# Nanobody substitutions against a response regulator receiver domain

The target was the signal receiver domain of a two-component system response regulator from an unclassified Synechococcus.

Target sequence: MSSALVAIVDDDPRIQELLGAELTDLDQPHCSYCSADALLTDINNSQPALIFLDVLMPGMGGMECLQHLRQQGFGGAVVMFSALNDAELQEQAKAAGANGWMLKAALFDNVEAVLNRYLPPA

Starting nanobody (both chains numbered sequentially): QVQLQESGGGLVQPGGSLRLSCAASGSTSSIFASGWYRQAPGKQRELVAAIYYTDYIDYADSVKGRFTISRDNAKNTVYLQMNSLKPEDTAVYYCTARLLGRRAHYWGQGTQVTVSS

Modelled complex:
Amino acid sequence: MSSALVAIVDDDPRIQELLGAELTDLDQPHCSYCSADALLTDINNSQPALIFLDVLMPGMGGMECLQHLRQQGFGGAVVMFSALNDAELQEQAKAAGANGWMLKAALFDNVEAVLNRYLPPA
Amino acid sequence: QVQLQESGGGLVQPGGSLRLSCAASGSTSSIFASGWYRQAPGKQRELVAAIYYTDYIDYADSVKGRFTISRDNAKNTVYLQMNSLKPEDTAVYYCTARLLGRRAHYWGQGTQVTVSS
Repeated sequence: MSSALVAIVDDDPRIQELLGAELTDLDQPHCSYCSADALLTDINNSQPALIFLDVLMPGMGGMECLQHLRQQGFGGAVVMFSALNDAELQEQAKAAGANGWMLKAALFDNVEAVLNRYLPPA
Repeated sequence: QVQLQESGGGLVQPGGSLRLSCAASGSTSSIFASGWYRQAPGKQRELVAAIYYTDYIDYADSVKGRFTISRDNAKNTVYLQMNSLKPEDTAVYYCTARLLGRRAHYWGQGTQVTVSS
């Protein structure tokens, strides 16, 4: 399993726990942020290889956070994480530099495939 | 390791209600999520509702406000209360569950729900 850090950015503690439990079971190092501002404040310290970024958050939303990440030169993978299946938002995220889009409903399936797709081996 | 038994399907008039039940037995302590899928003839199977061990709940857009998923941990049973039923809700409904760290879902046999106009 990769030693790279995965970040979870979601203001819902139930979601943080669900995705965190899956990552722990896969022995994947991870950390959680309850807001976009918390991530952006810590990004240069944590240097995650992959971010699961919630779209709808209080304050700065995920789309704005993505823009800030890419403007700052963050080169890691960003997978948008949404309850909504909205094709227009998916295209906007891709255009803004997101690497993928994951529906929260996909938590019902195991997340290992998403990790394998976006995390480099070792 | 987990067996799922559905009940509560049947024939109902539009606007009516049904309550589906899914009793789980076996190694139920590690259930990450339980839920309901449905499949209408000629259509792909779709997730209707899921309830996670953290009490996070997800609904398909087509059933929000009409269907309610709930869980009774003492009985290892998940329920789907279906109100304001429409003909497009006609489908075979499958109870499903996934354990933490497992890729495979456990499935019930399915129960037919028919909403006759």

All structures and binding outcomes here were computed, not measured.

## 1. Arg102Leu

The predicted affinity of the Arg102Leu candidate came out far behind the baseline, the starting nanobody. The binder's Arg102, in CDR3, had made no consistent contact with the target, yet the leucine variant could not be placed reliably. The contacts did not explain this.

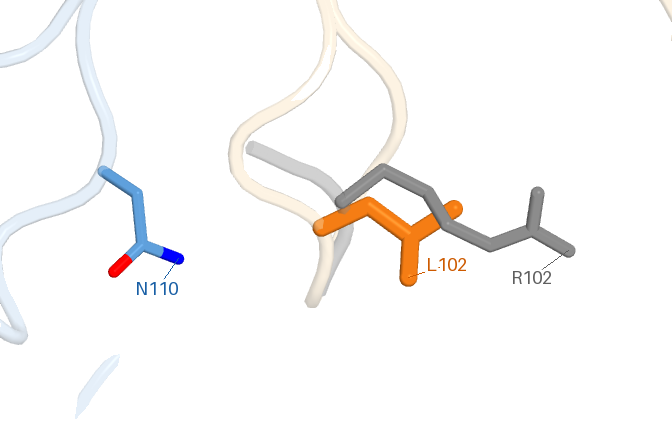
Arg102Leu overlaid on the baseline pose near target Asn110, with the old side chain gray, the new one orange and the target's residues blue. In every panel, a dashed line is a polar contact in that particular model; the text goes by what most predictions agree on, which may be fewer bonds.

## 2. Thr54Arg

Thr54Arg seemed to hurt predicted binding badly. The CDR2 threonine had nestled against target Arg14, Glu17 and Leu18, whereas the variant had no dependable pose. A long cationic side chain may have crowded this spot or been repelled by Arg14.

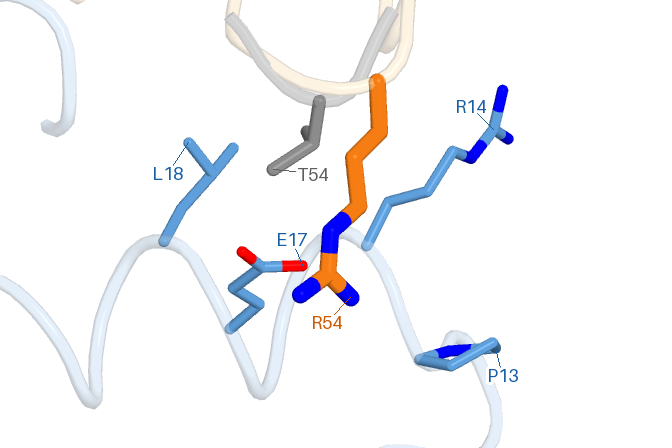
Thr54Arg overlaid on the baseline pose, with target Pro13, Arg14, Glu17 and Leu18.

## 3. Phe32Leu

Calculations indicated that Phe32Leu strongly disfavored complex formation. The CDR1 phenylalanine had rested on target Leu18 and Glu22, and with leucine the binding arrangement became uncertain. Leucine is also hydrophobic, so the ring's broad, flat shape probably mattered.

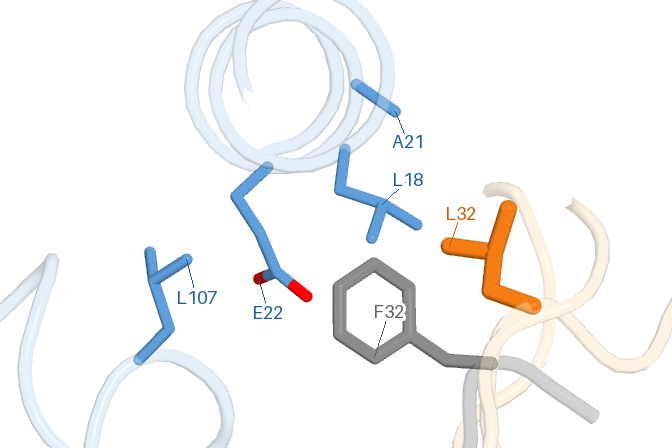
Phe32Leu, with target Leu18, Ala21, Glu22 and Leu107.

## 4. Ala50Tyr/Ala97Ile/Gly101Asp/Arg103Ile

With Ala50Tyr/Ala97Ile/Gly101Asp/Arg103Ile, the nanobody ended up a much weaker predicted binder, with no trustworthy pose. Ala50 in CDR2 had touched target Phe108. In CDR3, Ala97 had lacked a stable contact, Gly101 had grazed target Asp25, and Arg103 had formed a salt bridge with target Glu112. Crowding at Phe108 or repulsion from Asp25 was plausible, but no substitution could be singled out.

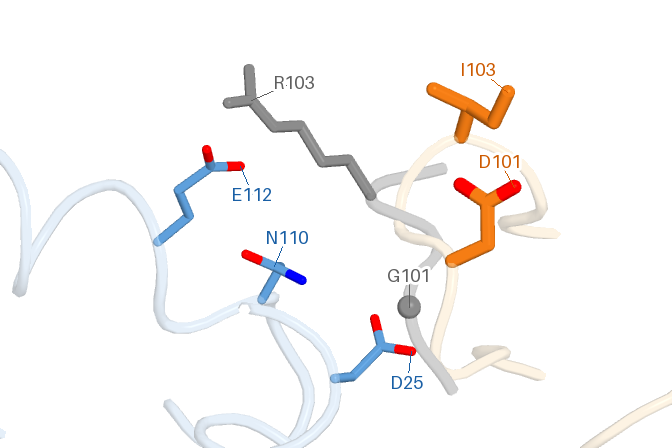
Arg103Ile and Gly101Asp overlaid on the baseline pose, with target Asp25, Asn110 and Glu112.

## 5. Ala33Asn/Ser34Ile/Gly35Leu/Tyr56Glu

Ala33Asn/Ser34Ile/Gly35Leu/Tyr56Glu pushed predicted binding sharply downward and left the pose unresolved. In CDR1, Ala33 had contacted target Phe108, which Ser34 and Gly35 only brushed. Tyr56 in CDR2 had covered target Arg14, Ile15 and Leu18. Added bulk near Phe108, a charge on that largely nonpolar patch, or both could have been responsible.

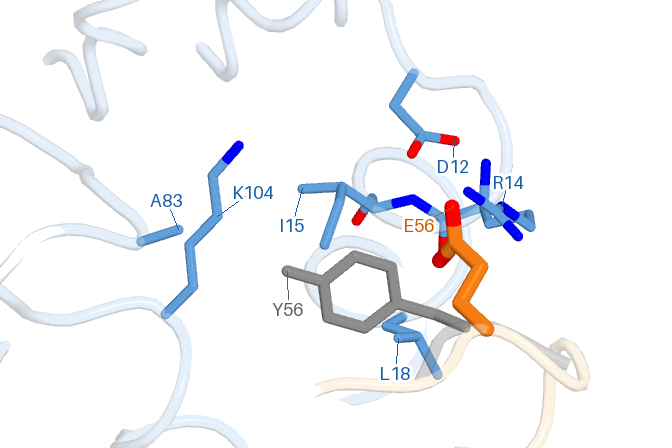
Tyr56Glu overlaid on the baseline pose, with target residues including Arg14, Ile15 and Leu18.

## 6. Thr54Trp

In the presence of Thr54Trp, modelled binding appeared greatly diminished. Threonine's fit against target Arg14, Glu17 and Leu18 gave way to no credible arrangement. Since neutral tryptophan fared as poorly as arginine, limited room was a simpler explanation than charge.

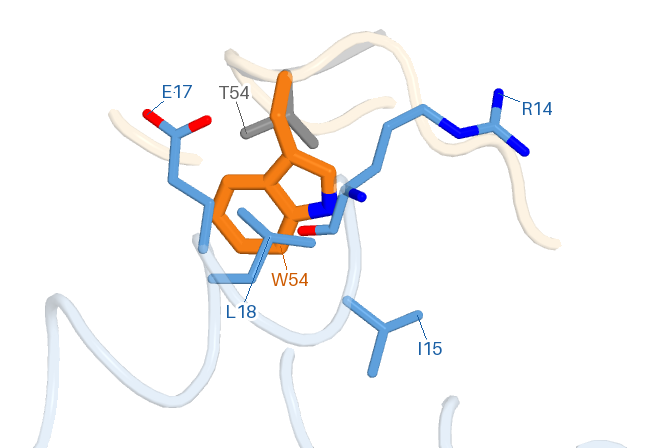
Thr54Trp overlaid on the baseline pose, with target Arg14, Ile15, Glu17 and Leu18.

## 7. Asp55Gln/Tyr56Phe/Gly101Tyr/His105Val

The computed affinity of Asp55Gln/Tyr56Phe/Gly101Tyr/His105Val fell far short of the baseline, and its placement was unreliable. The backbone of CDR2 Asp55 had hydrogen-bonded to target Arg14, and His105 in CDR3 had both touched target Phe108 and hydrogen-bonded to its backbone. Valine's side chain cannot make that bond, but the hydroxyl removed at binder position 56 and the bulk added at 101 were also possible causes.

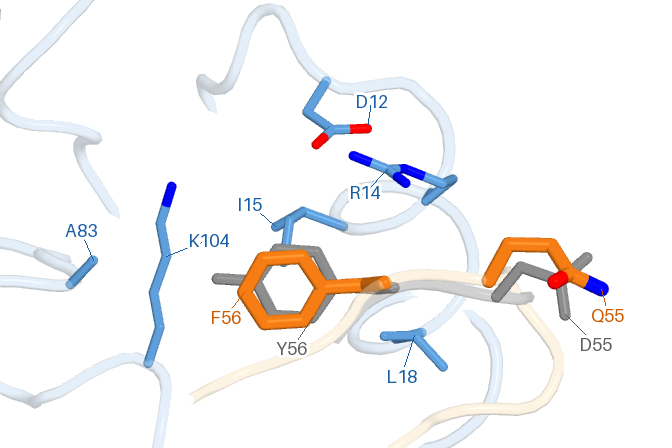
Tyr56Phe and Asp55Gln overlaid on the baseline pose, with target residues including Arg14, Ile15 and Leu18.

## 8. Phe32Met/Tyr52Glu/Tyr53Val/Arg103Gln

Phe32Met/Tyr52Glu/Tyr53Val/Arg103Gln seemed very damaging to predicted binding, and no convincing complex emerged. In CDR2, Tyr52 had lain against target Leu18, Leu107 and Phe108, hydrogen-bonding to the Phe108 backbone, while Tyr53 had met target Glu17 and Leu18. Stripping these rings along with the binder's Phe32 probably removed much of the nonpolar fit, though individual effects were inseparable.

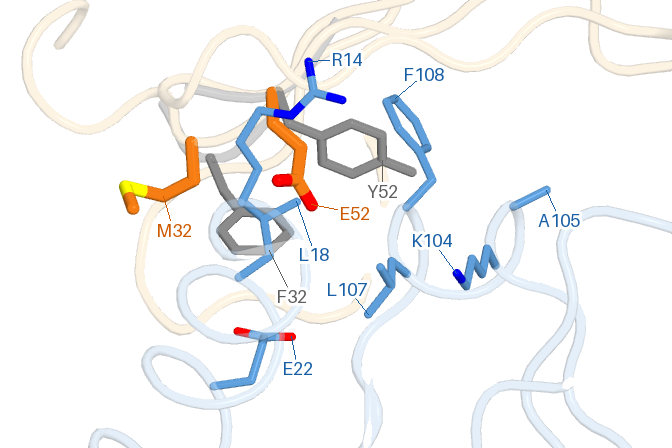
Tyr52Glu and Phe32Met overlaid on the baseline pose, with target residues including Leu18, Glu22, Leu107 and Phe108.

## 9. Leu100Arg

Calculations indicated that Leu100Arg favored complex formation, and this candidate became the baseline. The CDR3 leucine had contacted only target Ala21. Arginine kept that contact and reached target Asp25 to form a salt bridge, the likely source of the gain.

Elsewhere, binder Arg98 gained a salt bridge with target Asp109. Target Phe108 picked up contact with binder Tyr56 while losing it with Ala33, Tyr37 and Ala50.

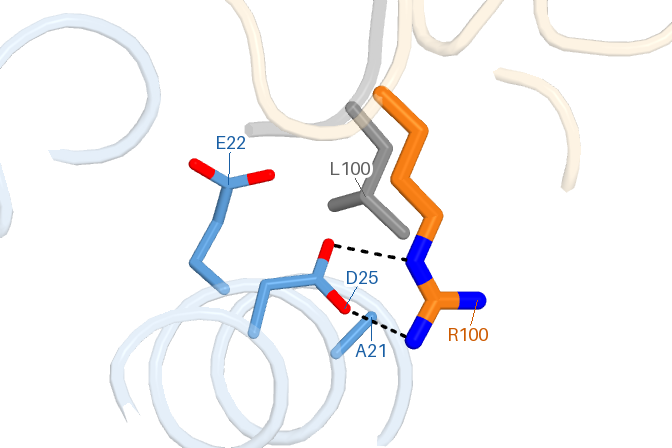
Leu100Arg, with target Ala21, Glu22 and Asp25.

## 10. Phe32Leu

Swapping Phe32Leu into the new baseline gave a far weaker predicted binder. Phenylalanine had still been lying on target Leu18 and Glu22, and leucine again left the pose in doubt. The added salt bridges apparently could not compensate for the ring.

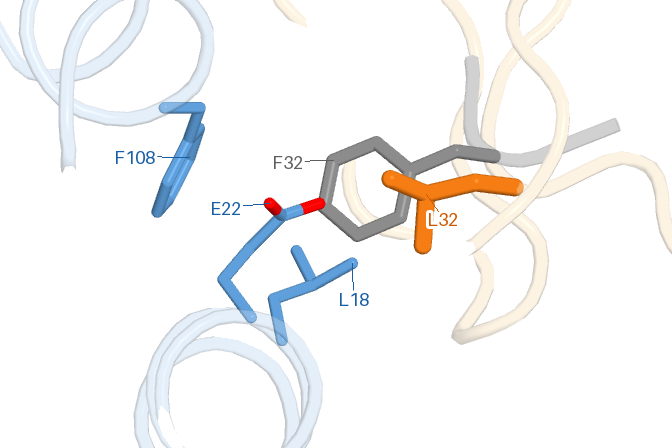
Phe32Leu, with target Leu18, Glu22 and Phe108.

## 11. Arg103Leu

Arg103Leu left predicted binding essentially where it was, and it was not carried forward. The salt bridge to target Glu112 disappeared, and leucine merely skimmed target Asp109 and Glu112. That ion pair seemed dispensable here, perhaps because water competes effectively for exposed charges.

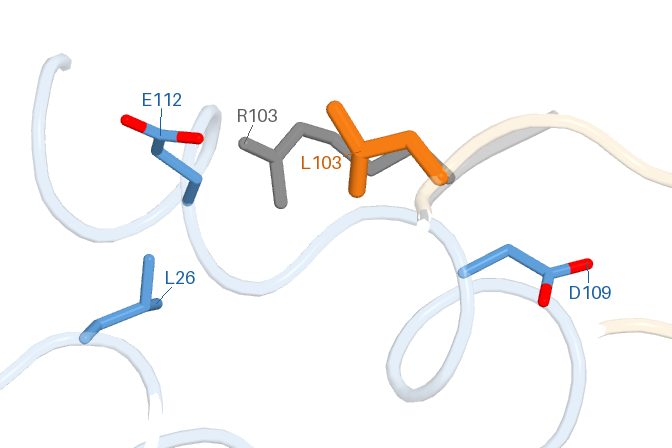
Arg103Leu, with target Leu26, Asp109 and Glu112.

## 12. Tyr52Arg/Thr54Asn/Asp55Ser/Arg98Asn

With Tyr52Arg/Thr54Asn/Asp55Ser/Arg98Asn, modelled binding appeared severely reduced, and the nanobody had no well-defined position. Arg98 in CDR3 had formed salt bridges with target Glu22 and Asp109 and a hydrogen bond to the target's Phe108 backbone. Short, neutral asparagine cannot form salt bridges. However, the candidate also put a charge where binder Tyr52 had met target Leu18 and Phe108, and altered both neighbors of target Arg14 at binder positions 54 and 55, so the cause remained open.

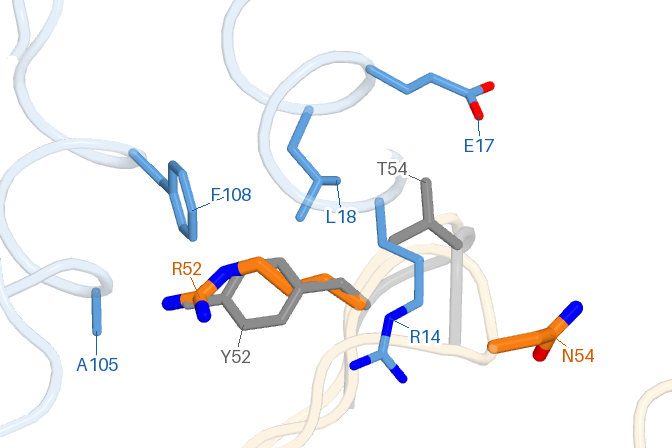
Tyr52Arg and Thr54Asn overlaid on the baseline pose, with target Arg14, Glu17, Leu18, Ala105 and Phe108.

## 13. Tyr56Arg

The predicted affinity of Tyr56Arg trailed the baseline by a wide margin. Tyrosine had spanned target Arg14, Ile15, Leu18 and Phe108, whereas the arginine variant could not be positioned with any certainty. A flexible cation probably suited neither the nonpolar surface nor the nearby Arg14.

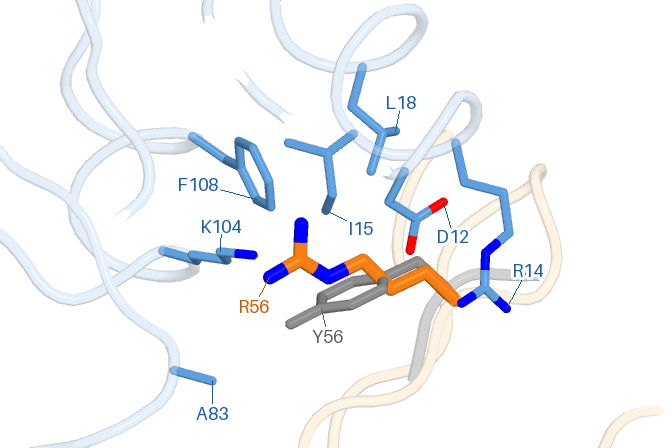
Tyr56Arg overlaid on the baseline pose, with target residues including Arg14, Ile15, Leu18 and Phe108.

## 14. Tyr52Phe

Tyr52Phe seemed to help predicted binding and was kept in the baseline. Tyrosine had by now lost its hydrogen bond and contacted only target Leu18 and Phe108. Phenylalanine retained those contacts and added target Leu107, suggesting that this hydrophobic patch preferred a ring without a hydroxyl.

Binder Ala33 and Tyr37 regained target Phe108, and binder Tyr53 hydrogen-bonded to target Glu17. Binder Tyr56 lost Phe108, and Arg98 lost its salt bridge to target Asp109.

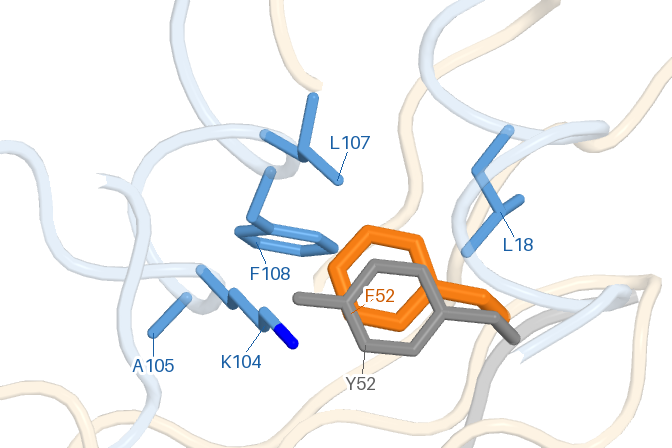
Tyr52Phe, with target Leu18, Lys104, Ala105, Leu107 and Phe108.

## 15. Thr28Val/Ala33Gly/Ser34Met/Arg102Glu

Calculations indicated that Thr28Val/Ala33Gly/Ser34Met/Arg102Glu favored the complex, and all four substitutions entered the baseline. Binder positions 28 (CDR1) and 102 had no lasting target contact before or after. Gly33 only brushed target Phe108, less than alanine had, and Met34 brushed it as serine had. Binder Tyr53 lost its hydrogen bond to target Glu17, and Arg100 lost its packing against target Asp25 but kept the salt bridge.

These contacts did not account for the gain. An effect on loop conformation was possible, but no single substitution could be credited.

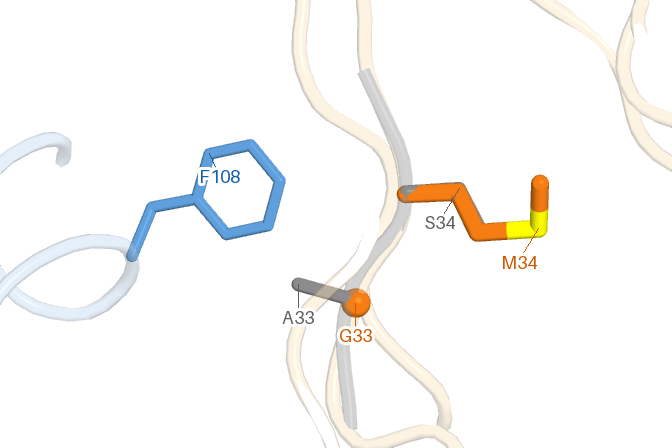
Ala33Gly and Ser34Met, with target Phe108.

## 16. Arg100Phe

Introducing Arg100Phe produced a much weaker predicted binder. Arginine had touched target Ala21 and paired with Asp25, whereas phenylalanine lay against target Arg14 and Ile15 in a shifted pose. Binder Phe32 left target Glu22 for Ile15, Leu107 and Phe108, while binder Tyr37 lost target Phe108 and Phe52 lost target Leu18. The charge pair may have helped hold the nanobody in register.

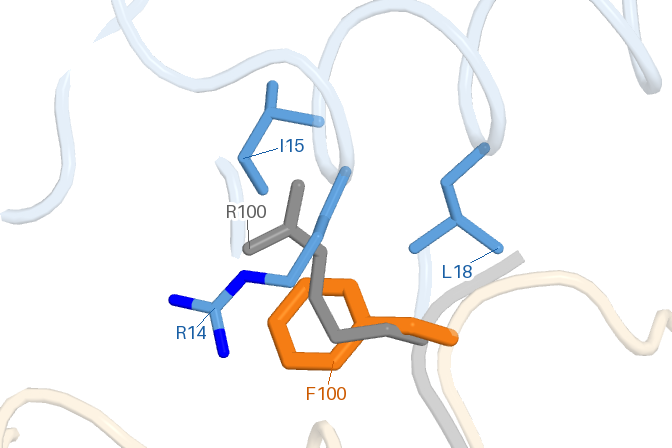
Arg100Phe, with the old binder overlaid on the new pose beside target Arg14, Ile15 and Leu18.

## 17. Phe32Tyr

Phe32Tyr drove predicted binding steeply downward. Phenylalanine had sat against target Leu18 and Glu22, but tyrosine yielded no reliable pose. Aromaticity alone was apparently insufficient: the hydroxyl may have lacked room or been costly to bury.

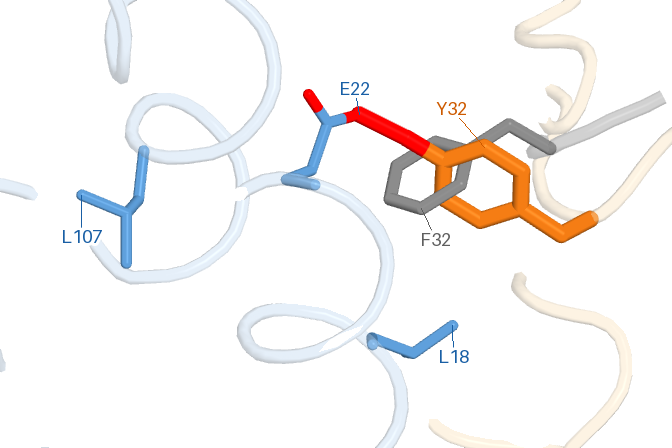
Phe32Tyr, with target Leu18, Glu22 and Leu107.

## What the predictions favored

The best design was candidate 15, carrying Thr28Val/Ala33Gly/Ser34Met/Tyr52Phe/Leu100Arg/Arg102Glu. It was predicted to bind far better than the starting nanobody, through a confidently modelled interface.

Final sequence: QVQLQESGGGLVQPGGSLRLSCAASGSVSSIFGMGWYRQAPGKQRELVAAIFYTDYIDYADSVKGRFTISRDNAKNTVYLQMNSLKPEDTAVYYCTARLRGERAHYWGQGTQVTVSS

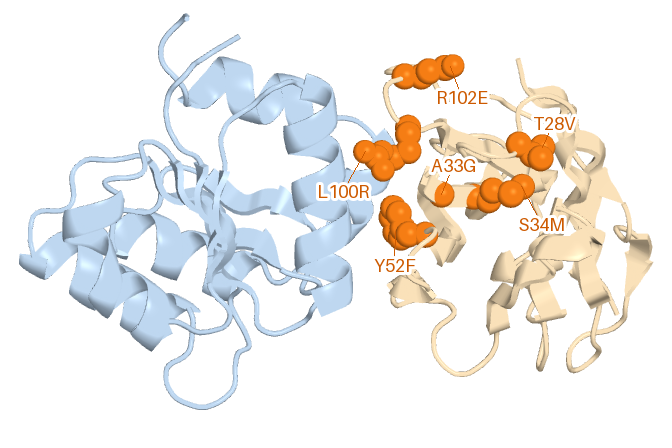
The final complex, with the target pale blue, the binder pale orange and side chains that differ from the start as orange spheres.

The predictions favored nonpolar cover for target Leu18 and Phe108. Phenylalanine was preferred at binder positions 32 and 52, with Tyr56 and a compact Thr54 against target Arg14 and Leu18. Binder Tyr37, Leu47, Ala50, Thr96 and His105 also surrounded Phe108, although none was tested alone.

The target's acidic residues were matched by binder arginines. Arg100, paired with target Asp25, outperformed leucine and phenylalanine. Arg98 paired with target Glu22 and hydrogen-bonded to the backbone of target residues 107 to 109, but was never varied alone. Binder Arg103 could give up its salt bridge to target Glu112 at little predicted cost.

In the binder, the predictions argued against leucine or tyrosine at 32, large side chains at 54, arginine at 56, phenylalanine at 100 and, despite the absence of a steady contact, leucine at 102.